Editing a nanobody against a carrier domain-containing protein

The target is a carrier domain-containing protein from Oscillatoriales, or possibly one domain of it: MVFQFIKNQHQSVKQLLGVMTNQHFEEDRRVFLQRNPSQSESDFITICFQKPCSKQQEVALAIRRAIAILGNIESEFIRAEVSFEDLDLLSFWNLCGEAGFNTTRFIEAIQSELHVQLPEEQLEQAFVRDPDLNTRMKIYEFINEFYSWYKLLSI

The starting binder is a nanobody: QVQLVESGGGLVQAGGSLRLSCAASGSFSRNHIMGWYRQAPGKERELVAAIIGRLFTYYADSVKGRFTISRDNAKNTVYLQMNSLKPEDTAVYYCNFESYPVGGSPDDDEEYWGKGTPVTVSS

Predicted complex (target, then binder):
């Protein structure tokens, strides 16, 4: 009974969110844009890497575009200093729900923007290993750690 | 300056296990890579496993599924659990610490090495 009640409550919430998604999405997007004025590519890159080489610039901007694709927003409004929690306003909100942040889709978007195949298992483990990734980690911190790992893989 | 002290090496039969420890002393930022390299006789030093920042680990293909790297932040110690050891794992194992500054170039990064701990896996 308790398990069935929790399951039914979860399904009811998903149905309501599905009906209200456009309305809540527009309000949340408006709030996000109020909080996050556009940031130039140069400023974004400089926050991620002090004196970036061309590969670091490419990786930073590819991850920025991947986030923008999943958030359905122009990449210029993805600021380097926002946290993954801040991105919840863009239909990213957790790693578990169909309507929330989806680790698999994020990994796919990164691979698409970088035009590479990555060891997806290791990327998925990064999101499990740090439960604060979705709350406190800034995008530039993620990009820094990602690049340090990524260069160990590269040819 | 960071000083690294390895321990846990030795002689073990194939199929056995060893746990290497690397204690770090000194101050360092959280933006770092802590890892294990190994060098077999007549071969170049190779990266075996690493912890990169908070999120990522790396394993060489030759050790995936058999070796596990872990860290105890309270003790500033990194471990390499080596299971199902094979004669080809015979090498001197070196602990390595490399800093990577946030938003920085890798060119001025500090890098530290331990003196190495020998591991011999007999058949």
């Amino acid at each position: 009974m308790v398990f069935q009640f929790i399951k039914n409550q979860h399904q009811s919430v998903k149905q309501l969110l599905g009906v209200m998604t456009n309305q809540h999405f527009e309000e949340d997007r408006r709030v996000f844009l109020q909080r996050n004025p556009s940031q130039s590519e140069s400023d974004f890159i400089t926050i991620c890497f002090q004196k970036p080489c061309s590969k670091q610039q490419e990786v930073a901007l590819a991850i920025r575009r991947a986030i923008a694709i999943l958030g359905n927003i122009e990449s210029e409004f993805i600021r380097a200093e926002v946290s993954f929690e801040d991105l919840d306003l863009l239909s990213f909100w957790n790693l578990c729900g169909e309507a929330g942040f989806n680790t698999t889709r994020f990994i796919e978007a990164i691979q698409s923007e970088l035009h590479v195949q990555l060891p997806e298992e290791q990327l998925e483990q990064a999101f499990v290993r740090d439960p604060d990734l979705n709350t406190r980690m800034k995008i530039y911190e993620f990009i820094n750690e990602f690049y340090s790992w990524y260069k160990l893989l590269s040819i | 300056q960071v000083q690294l002290v390895e321990s846990g090496g030795g002689l073990v039969q194939a199929g056995g296990s060893l746990r290497l420890s690397c204690a770090a002393s000194g101050s360092f930022s959280r933006n770092h890579i802590m890892g294990w390299y190994r060098q077999a006789p007549g071969k170049e030093r190779e990266l075996v496993a690493a912890i990169i920042g908070r999120l990522f680990t790396y394993y060489a293909d030759s050790v995936k599924g058999r070796f596990t790297i872990s860290r105890d932040n309270a003790k500033n110690t990194v471990y390499l659990q080596m299971n199902s050891l094979k004669p080809e794992d015979t090498a001197v194992y070196y602990c390595n610490f490399e800093s990577y500054p946030v938003g920085g170039s890798p060119d001025d990064d500090e890098e530290y090495w331990g003196k190495g701990t020998p591991v011999t896996v007999s058949s």

Structures and binding changes alike are computed and scored, not measured in the lab. Numbering runs sequentially along each chain, without an antibody scheme.

The site is largely helical. From the binder's second complementarity-determining loop, CDR2, Ile52, Phe56 and Tyr58 cover a hydrophobic patch that includes target Phe146, Trp149 and Leu152. Binder Arg54 and Leu55 meet target Glu145 and nearby residues, while CDR3 reaches target Gln50, Lys51 and Asn144. This nanobody is the initial working design. Each variant is made from the working design and compared with it.

The first variant combines Gly53Glu, Leu55Phe and Tyr100Ser. Gly53 grazes target Glu145, and Tyr100 rests on target Asn144. Leu55 lies against target Asp130, Leu133, Met137 and Phe142, with backbone hydrogen bonds to Arg129 and Glu145. The variant ranks far lower and has no reliable pose. A new carboxylate near target Glu145, or a ring crowding the leucine's place, could be responsible.

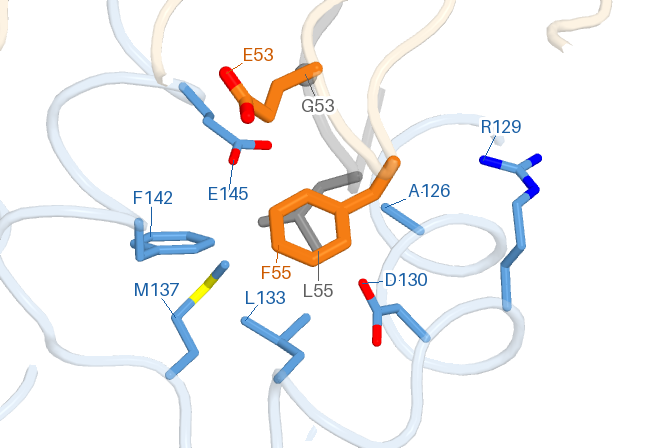
Leu55Phe and Gly53Glu, with old side chains gray, new ones orange and target residues, including Phe142 and Glu145, blue. The close-ups each come from a single predicted structure, whose polar contacts are dashed; the discussion ignores those that don't recur across predictions.

Gly53Arg and Tyr100Arg put positive charges at the positions beside target Glu145 and Asn144. Predicted affinity falls steeply, and the new contacts are uncertain. Since variants with either charge at binder position 53 fare badly, space or backbone shape may matter more there than charge.

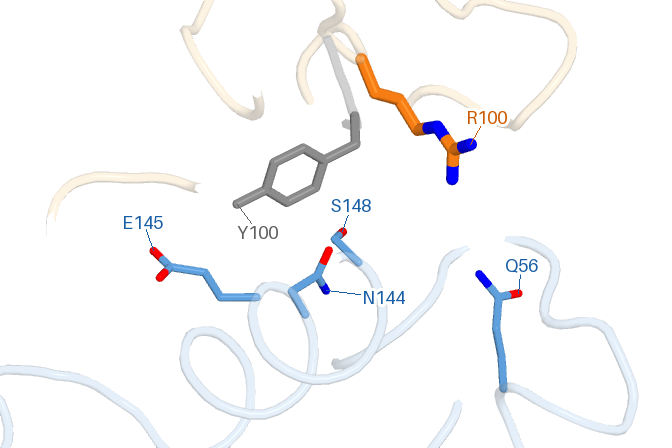
Tyr100Arg, overlaid on the earlier pose, near target Asn144, Glu145 and Ser148.

Ile52Leu, Leu55Ala and Tyr58Arg come next. Ile52 contacts target Ser148, Trp149 and Leu152, Leu55 reaches target Leu133 and Met137, and Tyr58 leans on target Leu152. By the score this variant is far inferior, with no dependable pose. Shortening one side chain and charging another probably sacrifices hydrophobic contact.

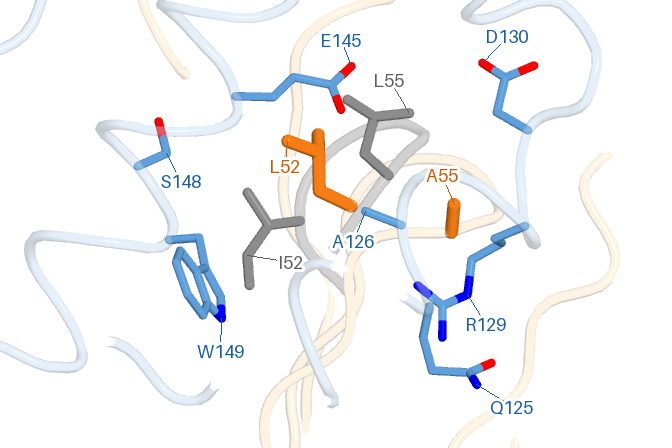
Leu55Ala and Ile52Leu, overlaid on the earlier pose, near target Asp130, Glu145 and Trp149.

Another variant carries Arg54Tyr, Phe56Lys and Tyr100Asn. Arg54 forms salt bridges with target Glu141 and Glu145, and Tyr100 meets target Asn144. Phe56 sits among target Leu123, Ala126, Glu145, Phe146 and Trp149. The variant is predicted to bind much more weakly and cannot be placed reliably. Lost salt bridges and a charge in mostly nonpolar surroundings are both plausible costs.

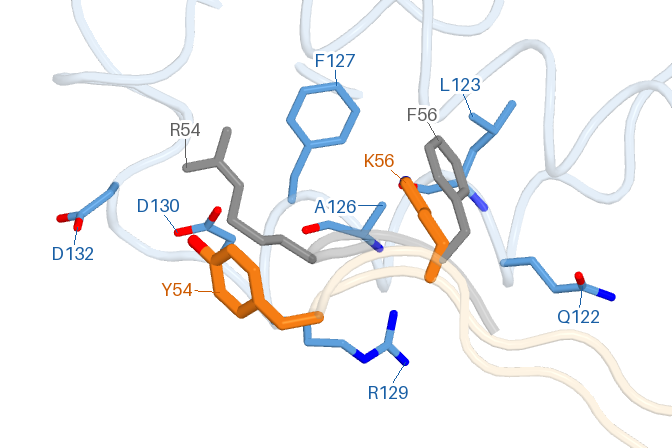
Phe56Lys and Arg54Tyr, overlaid on the earlier pose, near target Leu123, Ala126 and Asp130.

Gly53Asn, Phe56Ile and Gly104Asn replace the same ring and two glycines. Gly53 skims target Glu145, and Gly104 skims target Phe49, Gln50 and Gln56. The result ranks far lower, its pose unresolved. Isoleucine is hydrophobic, but it may not fill the space that a flat ring occupies.

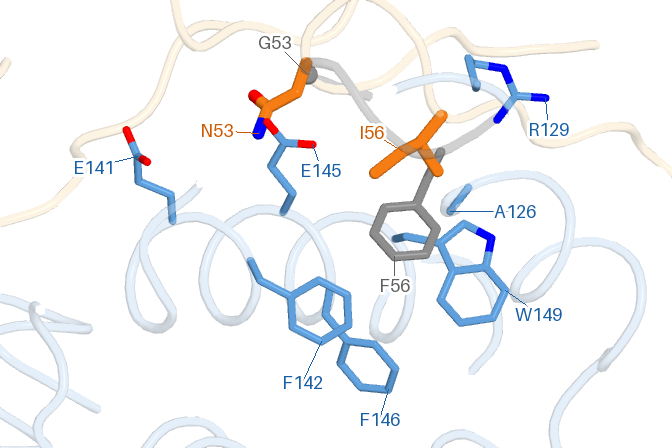
Phe56Ile and Gly53Asn, overlaid on the earlier pose, near target Glu145, Phe146 and Trp149.

Arg54Tyr, Phe56Arg and Thr57Trp alter the salt-bridging arginine, the ring beside target Phe146, and a threonine that brushes target Gln122, Arg129 and Trp149. Predicted affinity falls sharply, leaving no trustworthy contacts. Once again, charge pairing and aromatic packing are probably lost together.

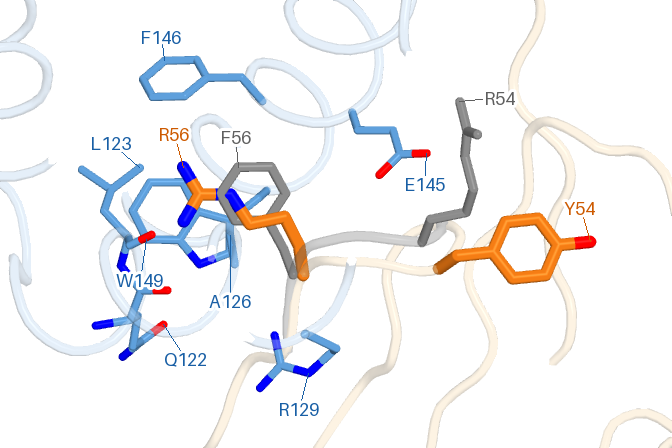
Phe56Arg and Arg54Tyr, overlaid on the earlier pose, near target Glu145, Phe146 and Trp149.

Tyr100Trp and Gly104Tyr enlarge two CDR3 residues, one resting on target Asn144 and the other grazing target Gln50. The variant ranks about level, so the working design stays. Trp100 hydrogen-bonds to target Asn144, while Tyr104 lies against target Gln50, hydrogen-bonds to it and makes a backbone hydrogen bond with Asn144. Both rings evidently fit, but the added contacts bring no clear predicted gain.

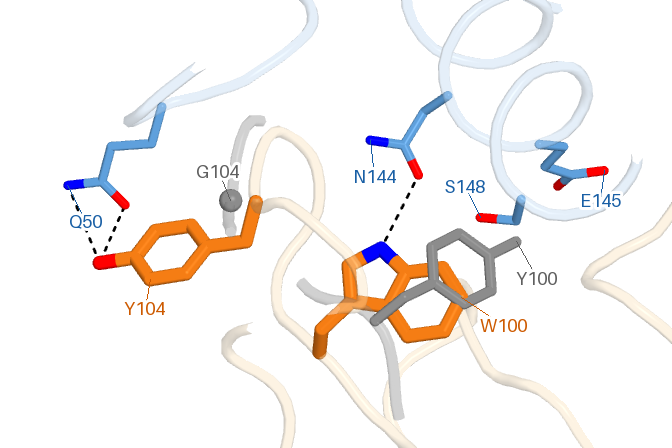
Gly104Tyr and Tyr100Trp near target Gln50 and Asn144.

Ile52Met and Leu55His change the aliphatic residues against target Trp149 and Phe142, respectively. This pair is far inferior by the score and yields no reliable pose. Polar histidine may suit the leucine's nonpolar neighbors poorly, although flexible methionine could also contribute.

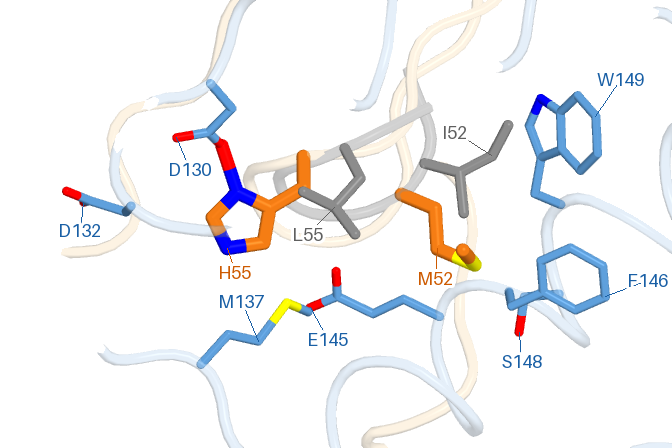
Leu55His and Ile52Met near target Met137, Glu145 and Trp149.

Ile52Pro is joined by Gly103Arg and Gly104Ala. Ile52 contacts target Trp149, Gly103 makes backbone-to-backbone hydrogen bonds with target Gln50 and Lys51, and Gly104 lightly touches target Gln50. Much weaker binding is predicted, with the placement uncertain. Proline may distort the start of CDR2, and losing both glycines may restrict CDR3.

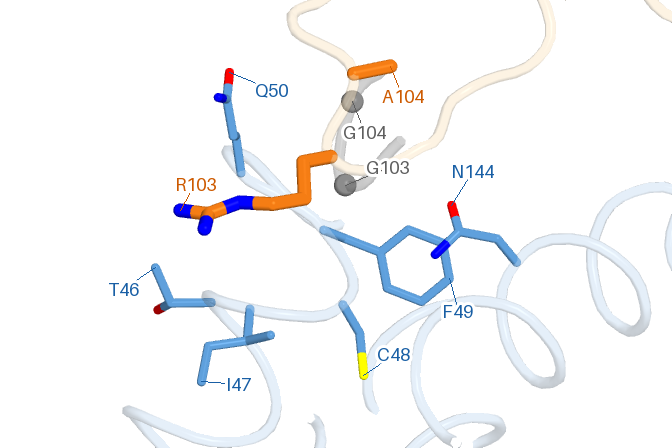
Gly103Arg and Gly104Ala near target Ile47, Phe49 and Gln50.

Gly53Lys, Gly103Thr and Gly104Asn replace only glycines, the first near target Glu145 and the others near target Gln50. The variant ranks far lower, and its contacts cannot be assigned. Glycine permits close approaches and backbone angles that other residues disfavor, and at least one of these positions probably depends on that.

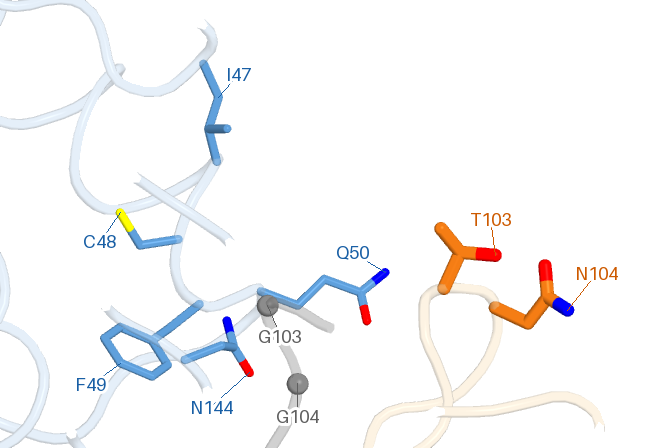
Gly103Thr and Gly104Asn, overlaid on the earlier pose, near target Phe49 and Gln50.

The next variant has Ile33Thr, Thr57Ile and Tyr100Trp. Ile33, in CDR1, just reaches target Ser148, Thr57 brushes target Arg129, and Tyr100 rests on target Asn144. Predicted affinity rises, and all three edits enter the working design. Ile57 now lies against target Arg129, whereas Thr33 has no steady contact and Trp100 only grazes target Asn144 and Ser148. Isoleucine may suit the hydrocarbon portion of that arginine, though its effect is not isolated.

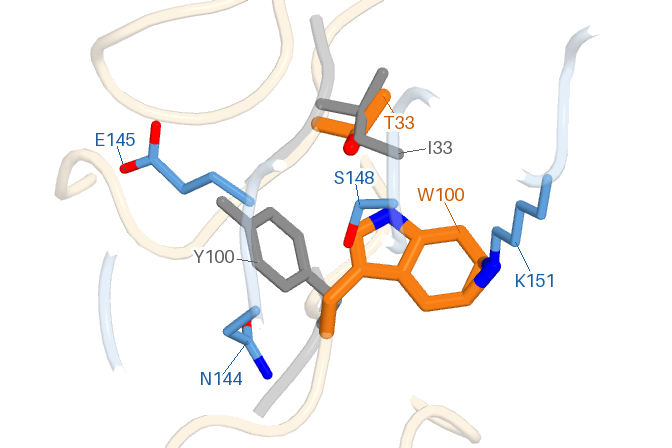
Tyr100Trp and Ile33Thr near target Asn144, Ser148 and Lys151.

Gly104Tyr and Asp107Glu change a glycine that skims target Gln50 and an aspartate with no lasting target contact. Predicted affinity is essentially unchanged, and neither edit is kept. Tyr104 also only skims target Gln50 and Glu107 gains no steady partner, which may explain the indifference.

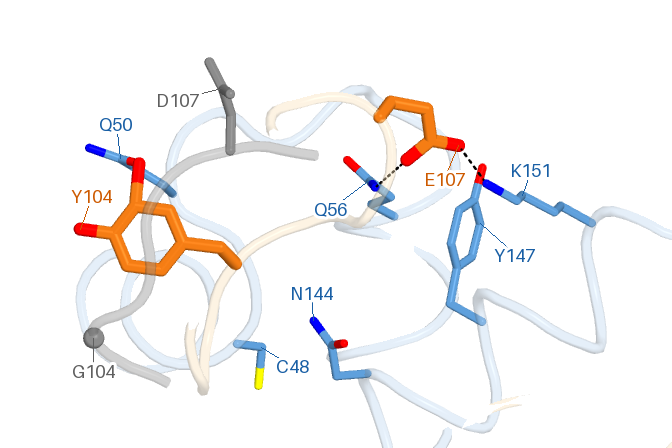
Gly104Tyr and Asp107Glu near target Gln50 and Asn144, with the old binder overlaid on the new pose.

Ile52Thr, Phe56Ile and Tyr58His all concern the hydrophobic patch, where Ile52 meets target Trp149, Phe56 meets target Phe146 and Trp149, and Tyr58 meets target Leu152. The score places this variant far lower, without a dependable pose. Smaller or more polar side chains probably cover the patch less well.

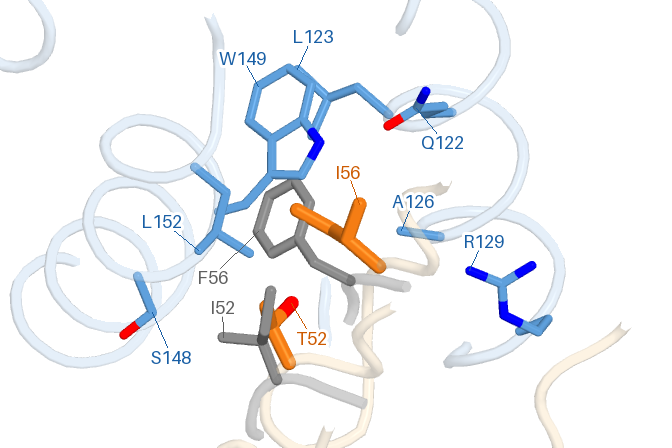
Phe56Ile and Ile52Thr near target Leu123, Trp149 and Leu152.

Phe56Tyr arrives with Gly103Asn and Ser105Arg. Phe56 lies in the hydrophobic patch, Gly103 now grazes target Ile47, Cys48 and Tyr140, and Ser105 grazes target Gln50. Predicted affinity falls a long way, and the pose is uncertain. Even one hydroxyl may be costly to bury at binder position 56, but the CDR3 edits could equally explain the loss.

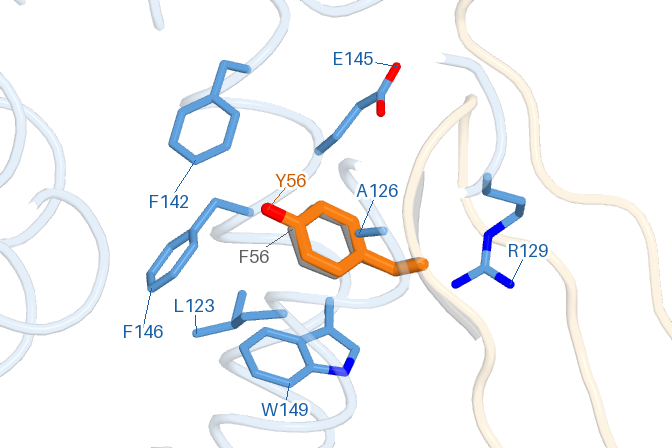
Phe56Tyr near target Leu123, Phe146 and Trp149.

Ile52Val and Gly104Tyr trim the side chain on target Ser148 and Trp149 and enlarge the glycine beside target Gln50. The variant is predicted to bind more tightly and becomes the working design. Val52 keeps both contacts, Tyr104 settles against target Ile47, and binder Tyr58 gains target Leu153. Valine preserves isoleucine's nonpolar, beta-branched shape and may let the binder seat differently. Gly104Tyr appears earlier in two level variants, so the gain may need Val52 or the combination.

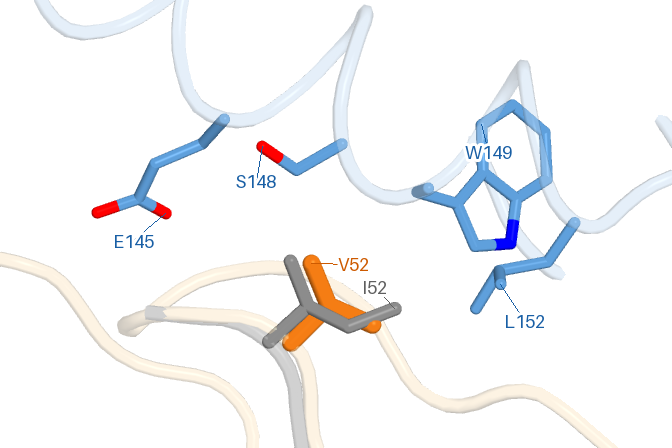
Ile52Val near target Ser148, Trp149 and Leu152.

Leu55Asn, Phe56Ile and Gly103Leu follow. Leu55 and Phe56 both now contact target Phe142, and Gly103 brushes target Thr46, Ile47, Gln50 and Tyr140. The variant is far inferior by the score, with no reliable placement. It probably weakens the hydrophobic center of the interface and may also crowd CDR3.

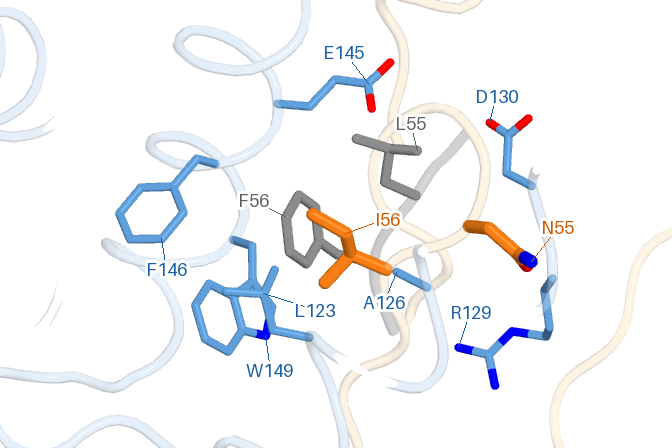
Leu55Asn and Phe56Ile near target Arg129, Glu145 and Trp149.

Tyr58Val and Asp108Glu replace the ring on target Leu152 and Leu153 and an aspartate without a steady target partner. The ranking hardly moves, and the working design is retained. Val58 only grazes the target, binder Leu47 loses target Leu152, and binder Arg54 loses its salt bridge to target Glu145. These losses do not explain the level result, which suggests that the ring is dispensable.

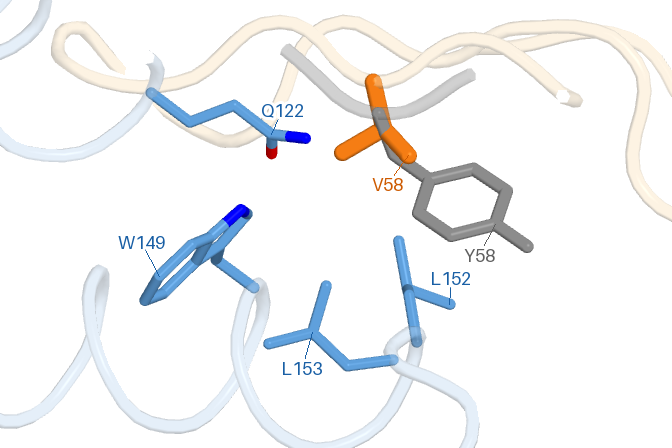
Tyr58Val near target Trp149, Leu152 and Leu153.

Gly53His, Arg54Tyr and Pro106Gln are made together. Gly53 skims target Glu145, Arg54 now forms salt bridges with target Asp130 and Glu145, and Pro106 brushes target Gln50. The variant ranks far lower. His53 rests on target Glu145, Tyr54 rests on target Leu133, and Gln106 hydrogen-bonds to target Ser148. These contacts apparently fail to make up for the salt bridges, although losing the glycine may matter too.

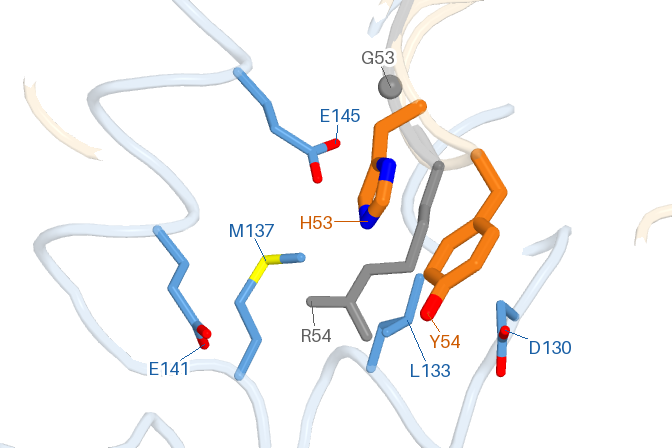
Arg54Tyr and Gly53His near target Asp130, Leu133 and Glu145.

The best design overall carries Ile33Thr, Ile52Val, Thr57Ile, Tyr100Trp and Gly104Tyr. It ranks far higher than the start, and its interface is predicted with moderate confidence.

Its sequence is: QVQLVESGGGLVQAGGSLRLSCAASGSFSRNHTMGWYRQAPGKERELVAAIVGRLFIYYADSVKGRFTISRDNAKNTVYLQMNSLKPEDTAVYYCNFESWPVGYSPDDDEEYWGKGTPVTVSS

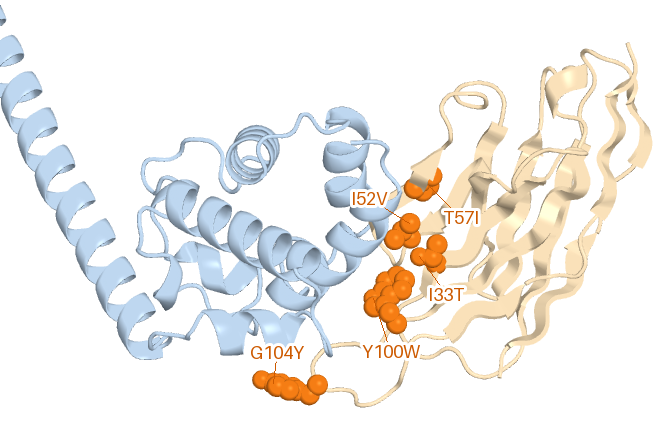
The final complex, with the target pale blue, the binder pale orange and side chains that differ from the start as orange spheres.

Against this target, the predictions favor an interface carried by the binder's CDR2. Position 54 calls for arginine to pair with target Asp130 and Glu145, position 55 for leucine against target Leu133, Met137 and Phe142, and position 56 for phenylalanine beside target Phe146 and Trp149. Nonpolar, beta-branched residues suit the flanks, with valine at 52 and isoleucine at 57, while 58 accepts tyrosine or valine. In CDR3, the favored design has tryptophan at 100, hydrogen-bonded to target Asn144, and tyrosine at 104 against target Ile47, alongside a salt bridge from binder Glu98 to target Lys151.

The predictions argue against replacing binder Gly53 or Gly103, removing the charge at 54, or making 55 and 56 polar or different in shape. Because every variant combines edits, these preferences rest on recurring patterns, and the contribution of each position remains an inference.